# Design review: a minibinder against a Gemmata peptidase A2 domain-containing protein

The starting design is a 79-residue minibinder that sets three strands and its second helix against the target, a peptidase A2 domain-containing protein from Gemmata.

Target sequence, possibly one domain of the protein: MNRRVTRMSELSVPIRQRGAVVKIVVRIAGAPNEFGPFPAYLDTGASVTVLDPGVIHALGAEPIAEAGLHVLGRDTVSHHGVFAVEVALADAGEKRWFALEALDGPINPKGTAGALGRDFLEHFVFTYDGPGNRVRLRW

Starting binder: MKITKKKLKEILREEFDMEKIKEYELSLEEIDESGSIIITLKINGVPFSLIQNQYYSDEEIAEILKENAEFSGLESLIN

Structure prediction before any mutation:
């Protein structure tokens, strides 16, 4: 069965010790200057992408709104800025910018630009191939 | 403690096989007011960036550098 394979792009990288990680570049939506490349996690458990405040500040991005997030294990709500950014996969053969309304927030794990949530992942067929030791994004 | 170029060079010497590094470039950009530092390296022509957004121990920085080098295909340079 031959489906729409001829038109899809693909990124395939090894699974890392800390899981599904890709390299990204980031820019303010509509702006020409990109920042990176940084590692970022692919997080199917997150509905929204969260970027490190340092990345947001370095871009010079201004918030377009405010959002509250329930703090895990607590009955408090944390407040975050919402930022119109674009993200591209740094290692993709064709650079395509994906628009996101990302939150700023403290990021765990260290040294990364953040975690890419389902708002980002909805654009891809995402494969976590344990036997093949690969993470793949097709679009 | 904020990371410095001197400390990063020390970590590179300890954690990487310097005989295999033909060239490298290292820059730090402090993001004012937040105190975050963007660390950009280019090792043998391969660039990568990472963020220090809080104080990390030397061991933590070394682990982050090695992990990011691995992501960039430079694992053969790690001791």
């Amino acid at each position: 069965m031959n489906r729409r394979v001829t038109r899809m792009s693909e990124l395939s990288v090894p699974i890392r010790q800390r899981g599904a990680v890709v390299k990204i570049v980031v820019r303010i939506a509509g702006a020409p200057n990109e920042f990176g490349p940084f590692p970022a996690y692919l997080d199917t458990g997150a509905s929204v992408t969260v970027l490190d405040p340092g990345v947001i500040h370095a871009l010079g991005a201004e918030p377009i709104a405010e959002a509250g997030l329930h703090v895990l294990g607590r009955d408090t709500v944390s407040h975050h800025g919402v930022f119109a950014v674009e993200v591209a996969l740094a290692d993709a053969g064709e650079k395509r910018w994906f628009a996101l309304e990302a939150l700023d927030g403290p990021i765990n794990p260290k040294g990364t630009a953040g975690a890419l949530g389902r708002d980002f992942l909805e654009h891809f067929v995402f494969t976590y191939d344990g036997p093949g030791n690969r993470v793949r994004l097709r679009w | 403690m904020k990371i410095t170029k001197k400390k990063l060079k020390e970590i590179l010497r300890e954690e990487f096989d310097m005989e295999k590094i033909k060239e490298y470039e290292l820059s730090l950009e402090e993001i004012d007011e937040s105190g975050s530092i963007i660390i950009t390296l280019k090792i043998n022509g391969v660039p990568f960036s990472l963020i220090q957004n809080q104080y990390y121990s030397d061991e933590e920085i070394a682990e982050i550098l090695k992990e990011n080098a691995e992501f960039s295909g430079l694992e053969s340079l790690i001791n």

The binder's third strand makes a backbone hydrogen bond from S49 to target P37, while binder I38, S49 and I51 gather around target F38. On the second helix, F71 rests against target R16, V21 and P39, and binder E60, E67 and E70 form salt bridges with target K110, R18 and R16, respectively.

All structures and effects on binding here are computed predictions, not measurements. Each candidate is made from, and compared with, the best design so far, called the incumbent.

## 1. S49→E

Were the binder to take on S49→E, the predicted result would be a loss of binding. Serine on the third strand pairs with target P37 and lies against F38, whereas the glutamate candidate cannot be placed reliably. A negative charge may be unwelcome beside that aromatic ring.

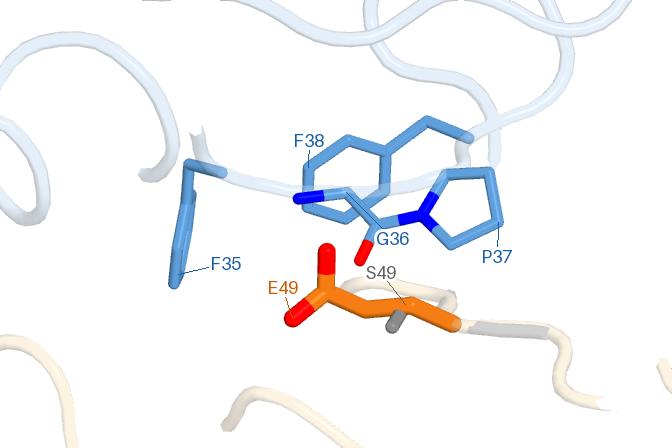
S49→E laid onto the earlier pose near target F35, G36, P37 and F38, with the old side chain gray, the new one orange and target residues blue. These views use one predicted model apiece and draw its polar contacts as dashes; a bond that most other predictions lack is treated as absent in the text.

## 2. S36→Q

For S36→Q, predicted affinity goes down. Serine on the second strand only grazes target G54, and with glutamine no dependable pose emerges. One possibility is that the site lacks room for a longer side chain.

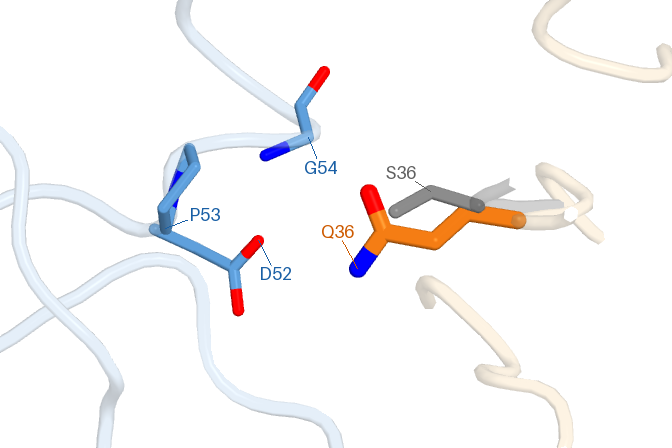
S36→Q with target D52, P53 and G54.

## 3. S49→W

S49→W is assessed as probably a worse binder in the prediction. Serine's contacts with target P37 and F38 give way to an uncertain binding arrangement. The bulky indole may interfere with backbone pairing, and the starting design remains the incumbent.

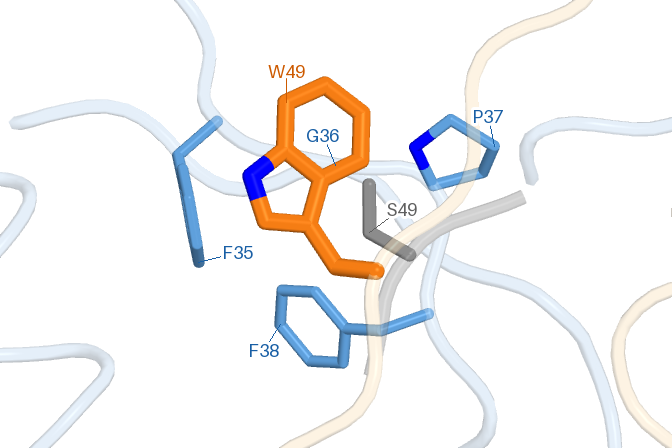
S49→W with target F35, G36, P37 and F38.

## 4. F71→M

When F71→M is introduced, the modelled complex is tighter. Methionine on the second helix keeps phenylalanine's contacts with target R16, V21 and P39 and adds V22 and K23. Its flexible chain plausibly follows this surface better than a rigid ring.

Elsewhere, binder L50 meets target G111, binder I51 forms a backbone hydrogen bond with that glycine, and binder N68 bonds to target R18. Binder E60 loses its salt bridge to target K110. This candidate becomes the incumbent.

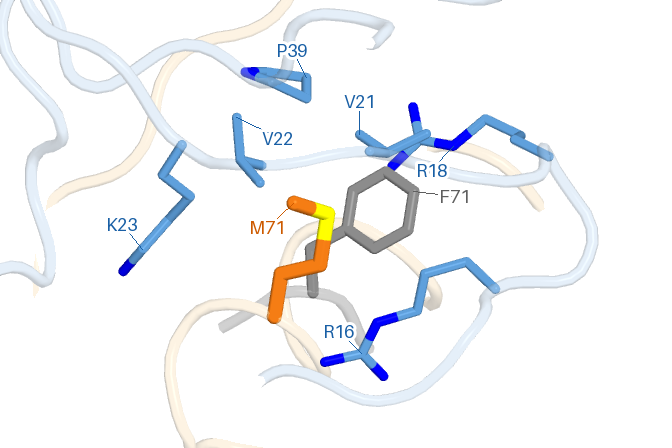
F71→M with target R16, R18, V21, V22, K23 and P39.

## 5. I64→S

With I64→S, the binder is predicted to rank far below the incumbent. Isoleucine on the second helix lies against target K110, and the serine candidate finds no convincing pose. A small polar residue probably cannot replace its support for the lysine's hydrocarbon stem, and may also unsettle the helix.

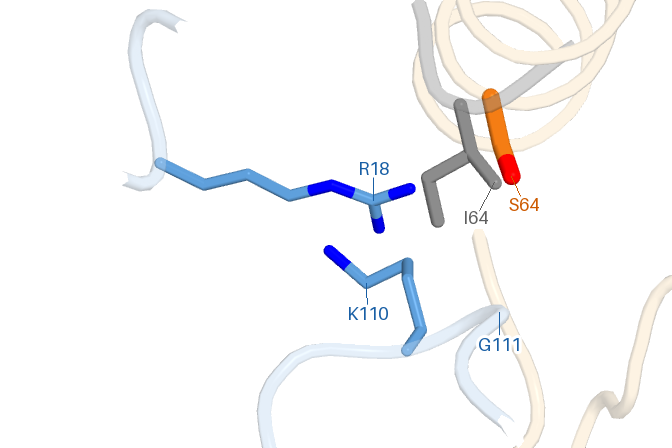
I64→S with target R18, K110 and G111.

## 6. S34→Q and M71→W

Predicted affinity following S34→Q and M71→W turns out lower. Loop position 34 gives up its contact with target P53. Tryptophan reaches target R18 but leaves V22 and K23. Despite new contacts from binder P47 and E70, hydrogen bonds to target D52, G111 and R18 disappear. A large ring may fit poorly at 71, but either mutation could be responsible.

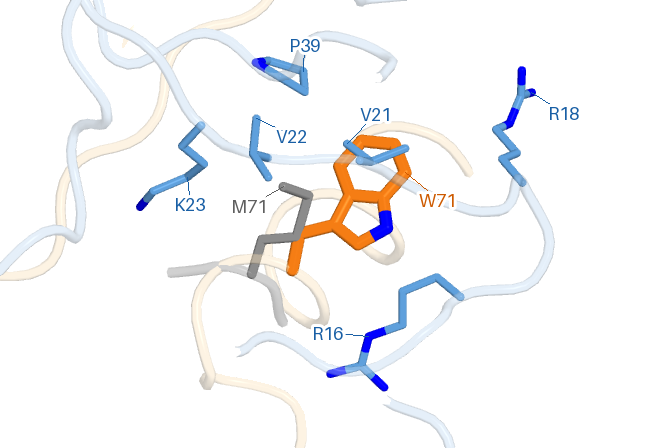
M71→W with target R16, R18, V21, V22, K23 and P39.

## 7. I51→V

Were the binder to adopt I51→V, the expected result would be improved binding. This third-strand residue keeps its contacts with target F38 and D52 and its backbone bond to G111, while exchanging V55 for T112. Binder N53 also reaches target P109, and binder M71 gains a backbone hydrogen bond to target K23. Being one carbon smaller may let valine settle closer to the target loop. The mutation is carried forward.

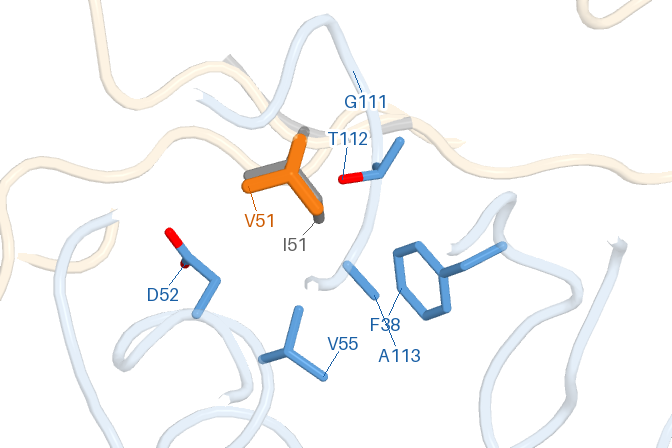
I51→V with target F38, D52, V55, G111, T112 and A113.

## 8. S49→K and Q52→L

For S49→K with Q52→L, predicted affinity goes up. Lysine preserves the backbone bond to target P37 and the contact with F38, and extends to F35 and G36, perhaps by laying its slender hydrocarbon stem along them. Further along the strand, leucine just brushes target G111, where glutamine had no lasting contact.

Binder V51 gains target P109 and binder Y56 bonds to target N108, while binder N53 loses its contacts with target D52 and P109, and binder M71 its backbone bond. The contacts point toward lysine, but its contribution is not isolated. Both mutations enter the incumbent.

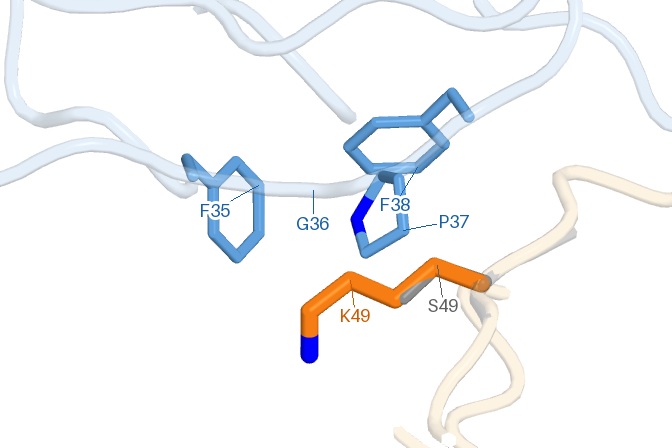
S49→K with target F35, G36, P37 and F38.

## 9. E29→D and I38→V

E29→D with I38→V is predicted to make a probably worse binder. Either acid at first-strand position 29 only skims target A58. On the second strand, valine keeps target F38 but trades F35 for V55. Binder I31 and S34 lose contacts around target G54, although binder D32 and E60 gain others. The strands may be shifting, and this pair alone cannot show which mutation matters.

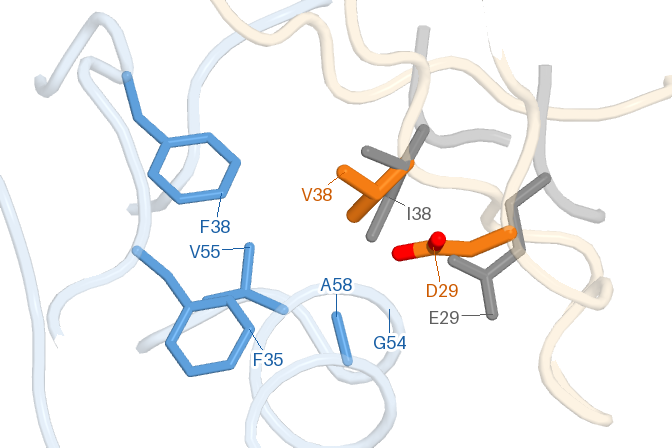
I38→V and E29→D with target F35, F38, G54, V55 and A58.

## 10. I38→V

With I38→V alone, the binder is expected to rank far below the incumbent. Valine touches target F38 and G54, but both it and binder K49 lose target F35. Hydrogen bonds from binder S34 and N68 also go. Isoleucine's extra carbon seems to help fill the space beside the target's two phenylalanines.

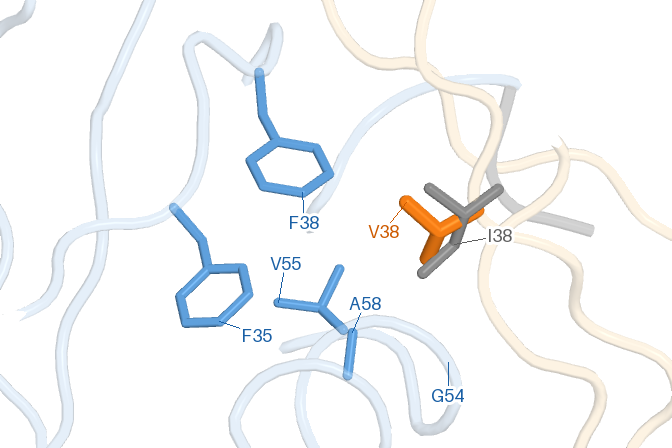
I38→V with target F35, F38, G54, V55 and A58.

## 11. S36→E

When S36→E is introduced, the predicted complex is much weaker. In the incumbent, serine hydrogen-bonds to target D52 and the backbone of G54. The glutamate candidate has no trustworthy placement. Crowding would fit both this result and the glutamine one, and repulsion from target D52 may add to it.

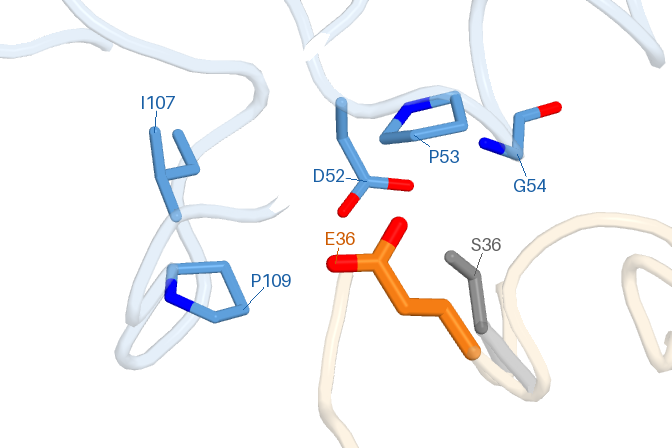
S36→E laid onto the earlier pose near target D52, P53, G54, I107 and P109.

## 12. I38→V and Q54→E

Computed affinity following I38→V and Q54→E turns out lower. Valine this time retains target F35 and F38 and adds G54, while binder loop position 54 makes no consistent contact in either form. Binder S34 and Y56 lose hydrogen bonds to the target backbone. Valine is again the suspect, but loss of target F35 cannot be the whole explanation.

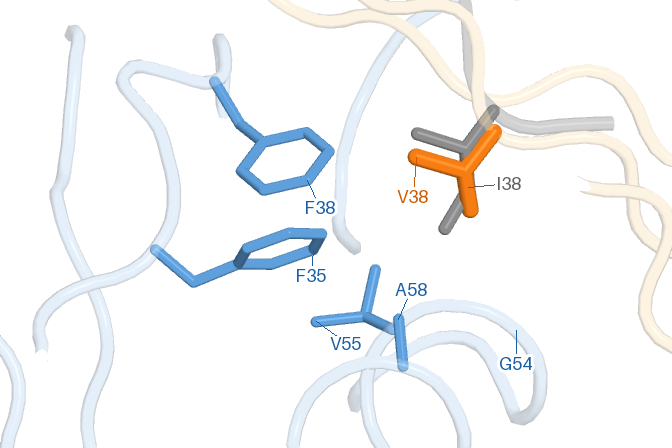
I38→V with target F35, F38, G54, V55 and A58.

## 13. E29→D

Were the binder to take on E29→D alone, predicted binding would be essentially unchanged. The shorter acid loses only a glancing contact with target A58, which suggests that valine drove the loss in candidate 9. The incumbent keeps E29.

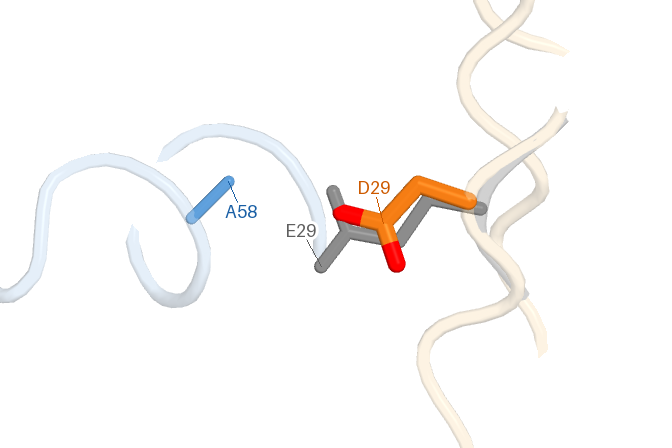
E29→D with target A58.

## 14. V51→I

For the reversion V51→I, modelled affinity goes down. Isoleucine keeps all of valine's contacts and regains target V55, yet binder S34, N68 and M71 lose contacts with target G54, P39 and K23, respectively. As candidate 7 suggested, extra bulk here may compromise the fit elsewhere.

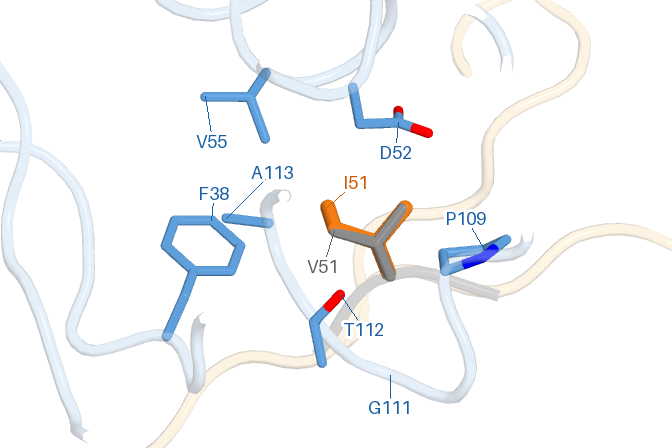
V51→I with target F38, D52, V55, P109, G111, T112 and A113.

## 15. M71→I

With M71→I, the binder is predicted to rank alongside the incumbent. Isoleucine holds target R16, V21 and K23 but not V22 or P39. Binder P47 gains target P37, while binder N68 loses its bond to target R18. The site appears to accept either nonaromatic hydrophobic residue, and methionine stays.

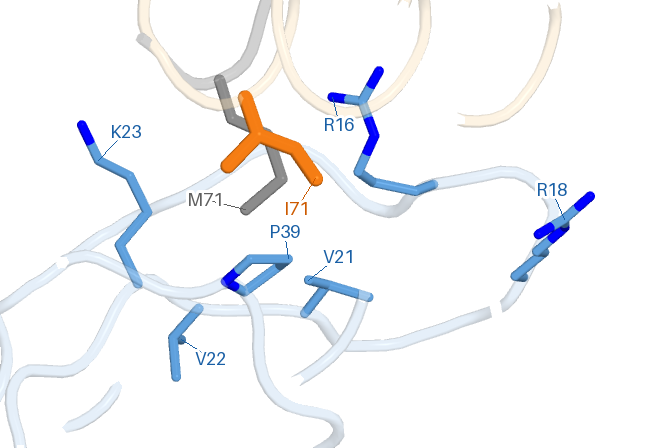
M71→I with target R16, R18, V21, V22, K23 and P39.

## 16. S72→E

When S72→E is introduced, the computed complex is weaker. Serine on the second helix hardly reaches target K23, whereas glutamate lies against it and forms a salt bridge. Meanwhile, binder S34 and N68 lose contacts with target G54 and P39. The new charge pair may not repay the cost of shedding water, but the contacts give no clear explanation.

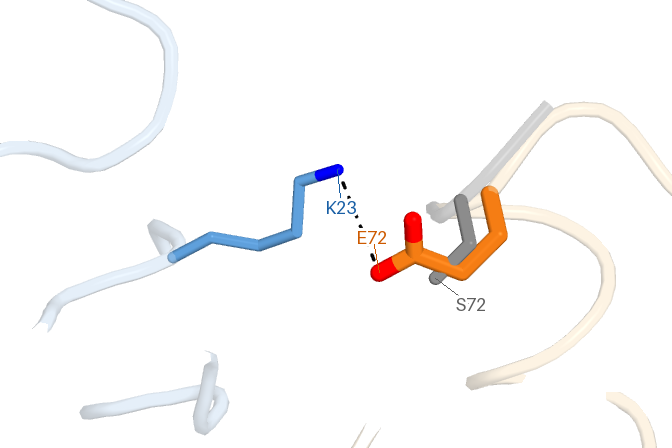
S72→E with target K23.

## 17. L77→K

With L77→K, the binder is expected to rank above the incumbent. Neither residue at this loop position engages the target consistently, so the effect is presumably indirect, perhaps because lysine suits an exposed site. Binder F48 gains target K23 and P39, and binder M71 recovers its backbone bond to target K23. The same binder S34 and N68 contacts vanish as in candidate 16, so losing them need not be harmful. The mutation is kept.

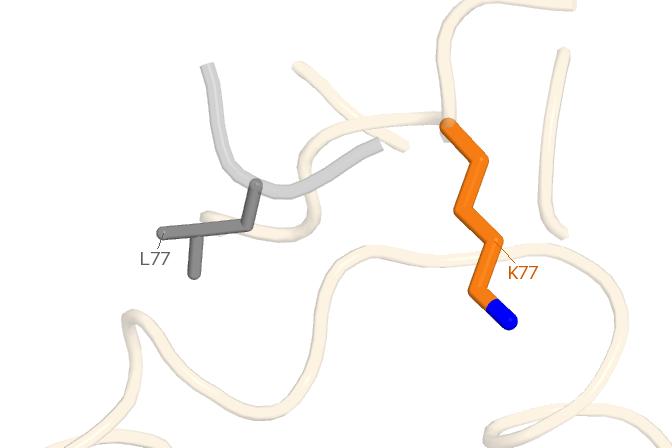
L77→K with the old binder laid onto the new pose and no target residue near enough to draw.

## 18. K49→Y

Predicted affinity following K49→Y turns out much lower. Tyrosine retains lysine's contacts and adds packing against target P37, and binder E67 gains target R16 and Q17. However, binder I38 loses target F38 and V55, and binder F48 loses target K23. The ring may displace its neighbors from the hydrophobic patch, consistent with the earlier tryptophan result.

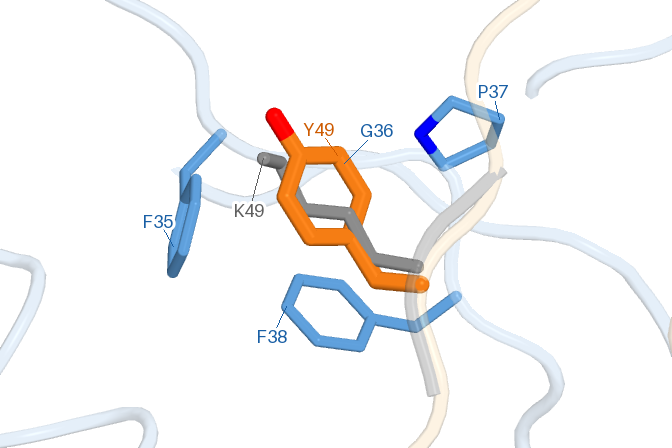
K49→Y with target F35, G36, P37 and F38.

## The final design and what the target wants

Candidate 17 is the best design, carrying S49→K, I51→V, Q52→L, F71→M and L77→K. It is predicted to bind far better than the start, and its interface is modelled with confidence.

Final binder: MKITKKKLKEILREEFDMEKIKEYELSLEEIDESGSIIITLKINGVPFKLVLNQYYSDEEIAEILKENAEMSGLESKIN

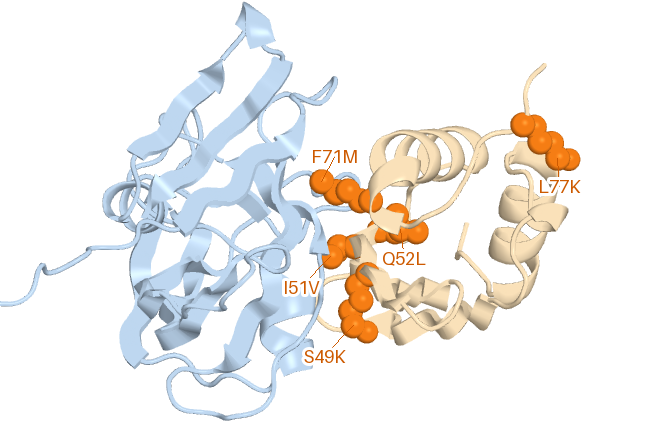
The whole final complex, with the target pale blue, the binder pale orange and side chains that differ from the start as orange spheres.

The predictions favor a binder strand held by backbone hydrogen bonds from position 49 to target P37 and from position 51 to target G111, with carefully sized side chains around target F35 and F38. On the binder, that means isoleucine over valine at 38, valine over isoleucine at 51, and a small serine at 36 facing target D52. Lysine suits 49, though its gain appears only together with leucine at 52.

Along the binder helix, they favor isoleucine at 64 against target K110 and methionine or isoleucine at 71 against target V21. Binder E67 and E70 pair with target R18 and R16, although neither is tested by mutation. Away from the interface, lysine is preferred to leucine at 77.

The predictions argue against glutamate or large aromatic rings at 49, longer side chains at 36, serine at 64 and glutamate at 72. They also suggest judging any added contact, even a salt bridge, by how the rest of the interface responds.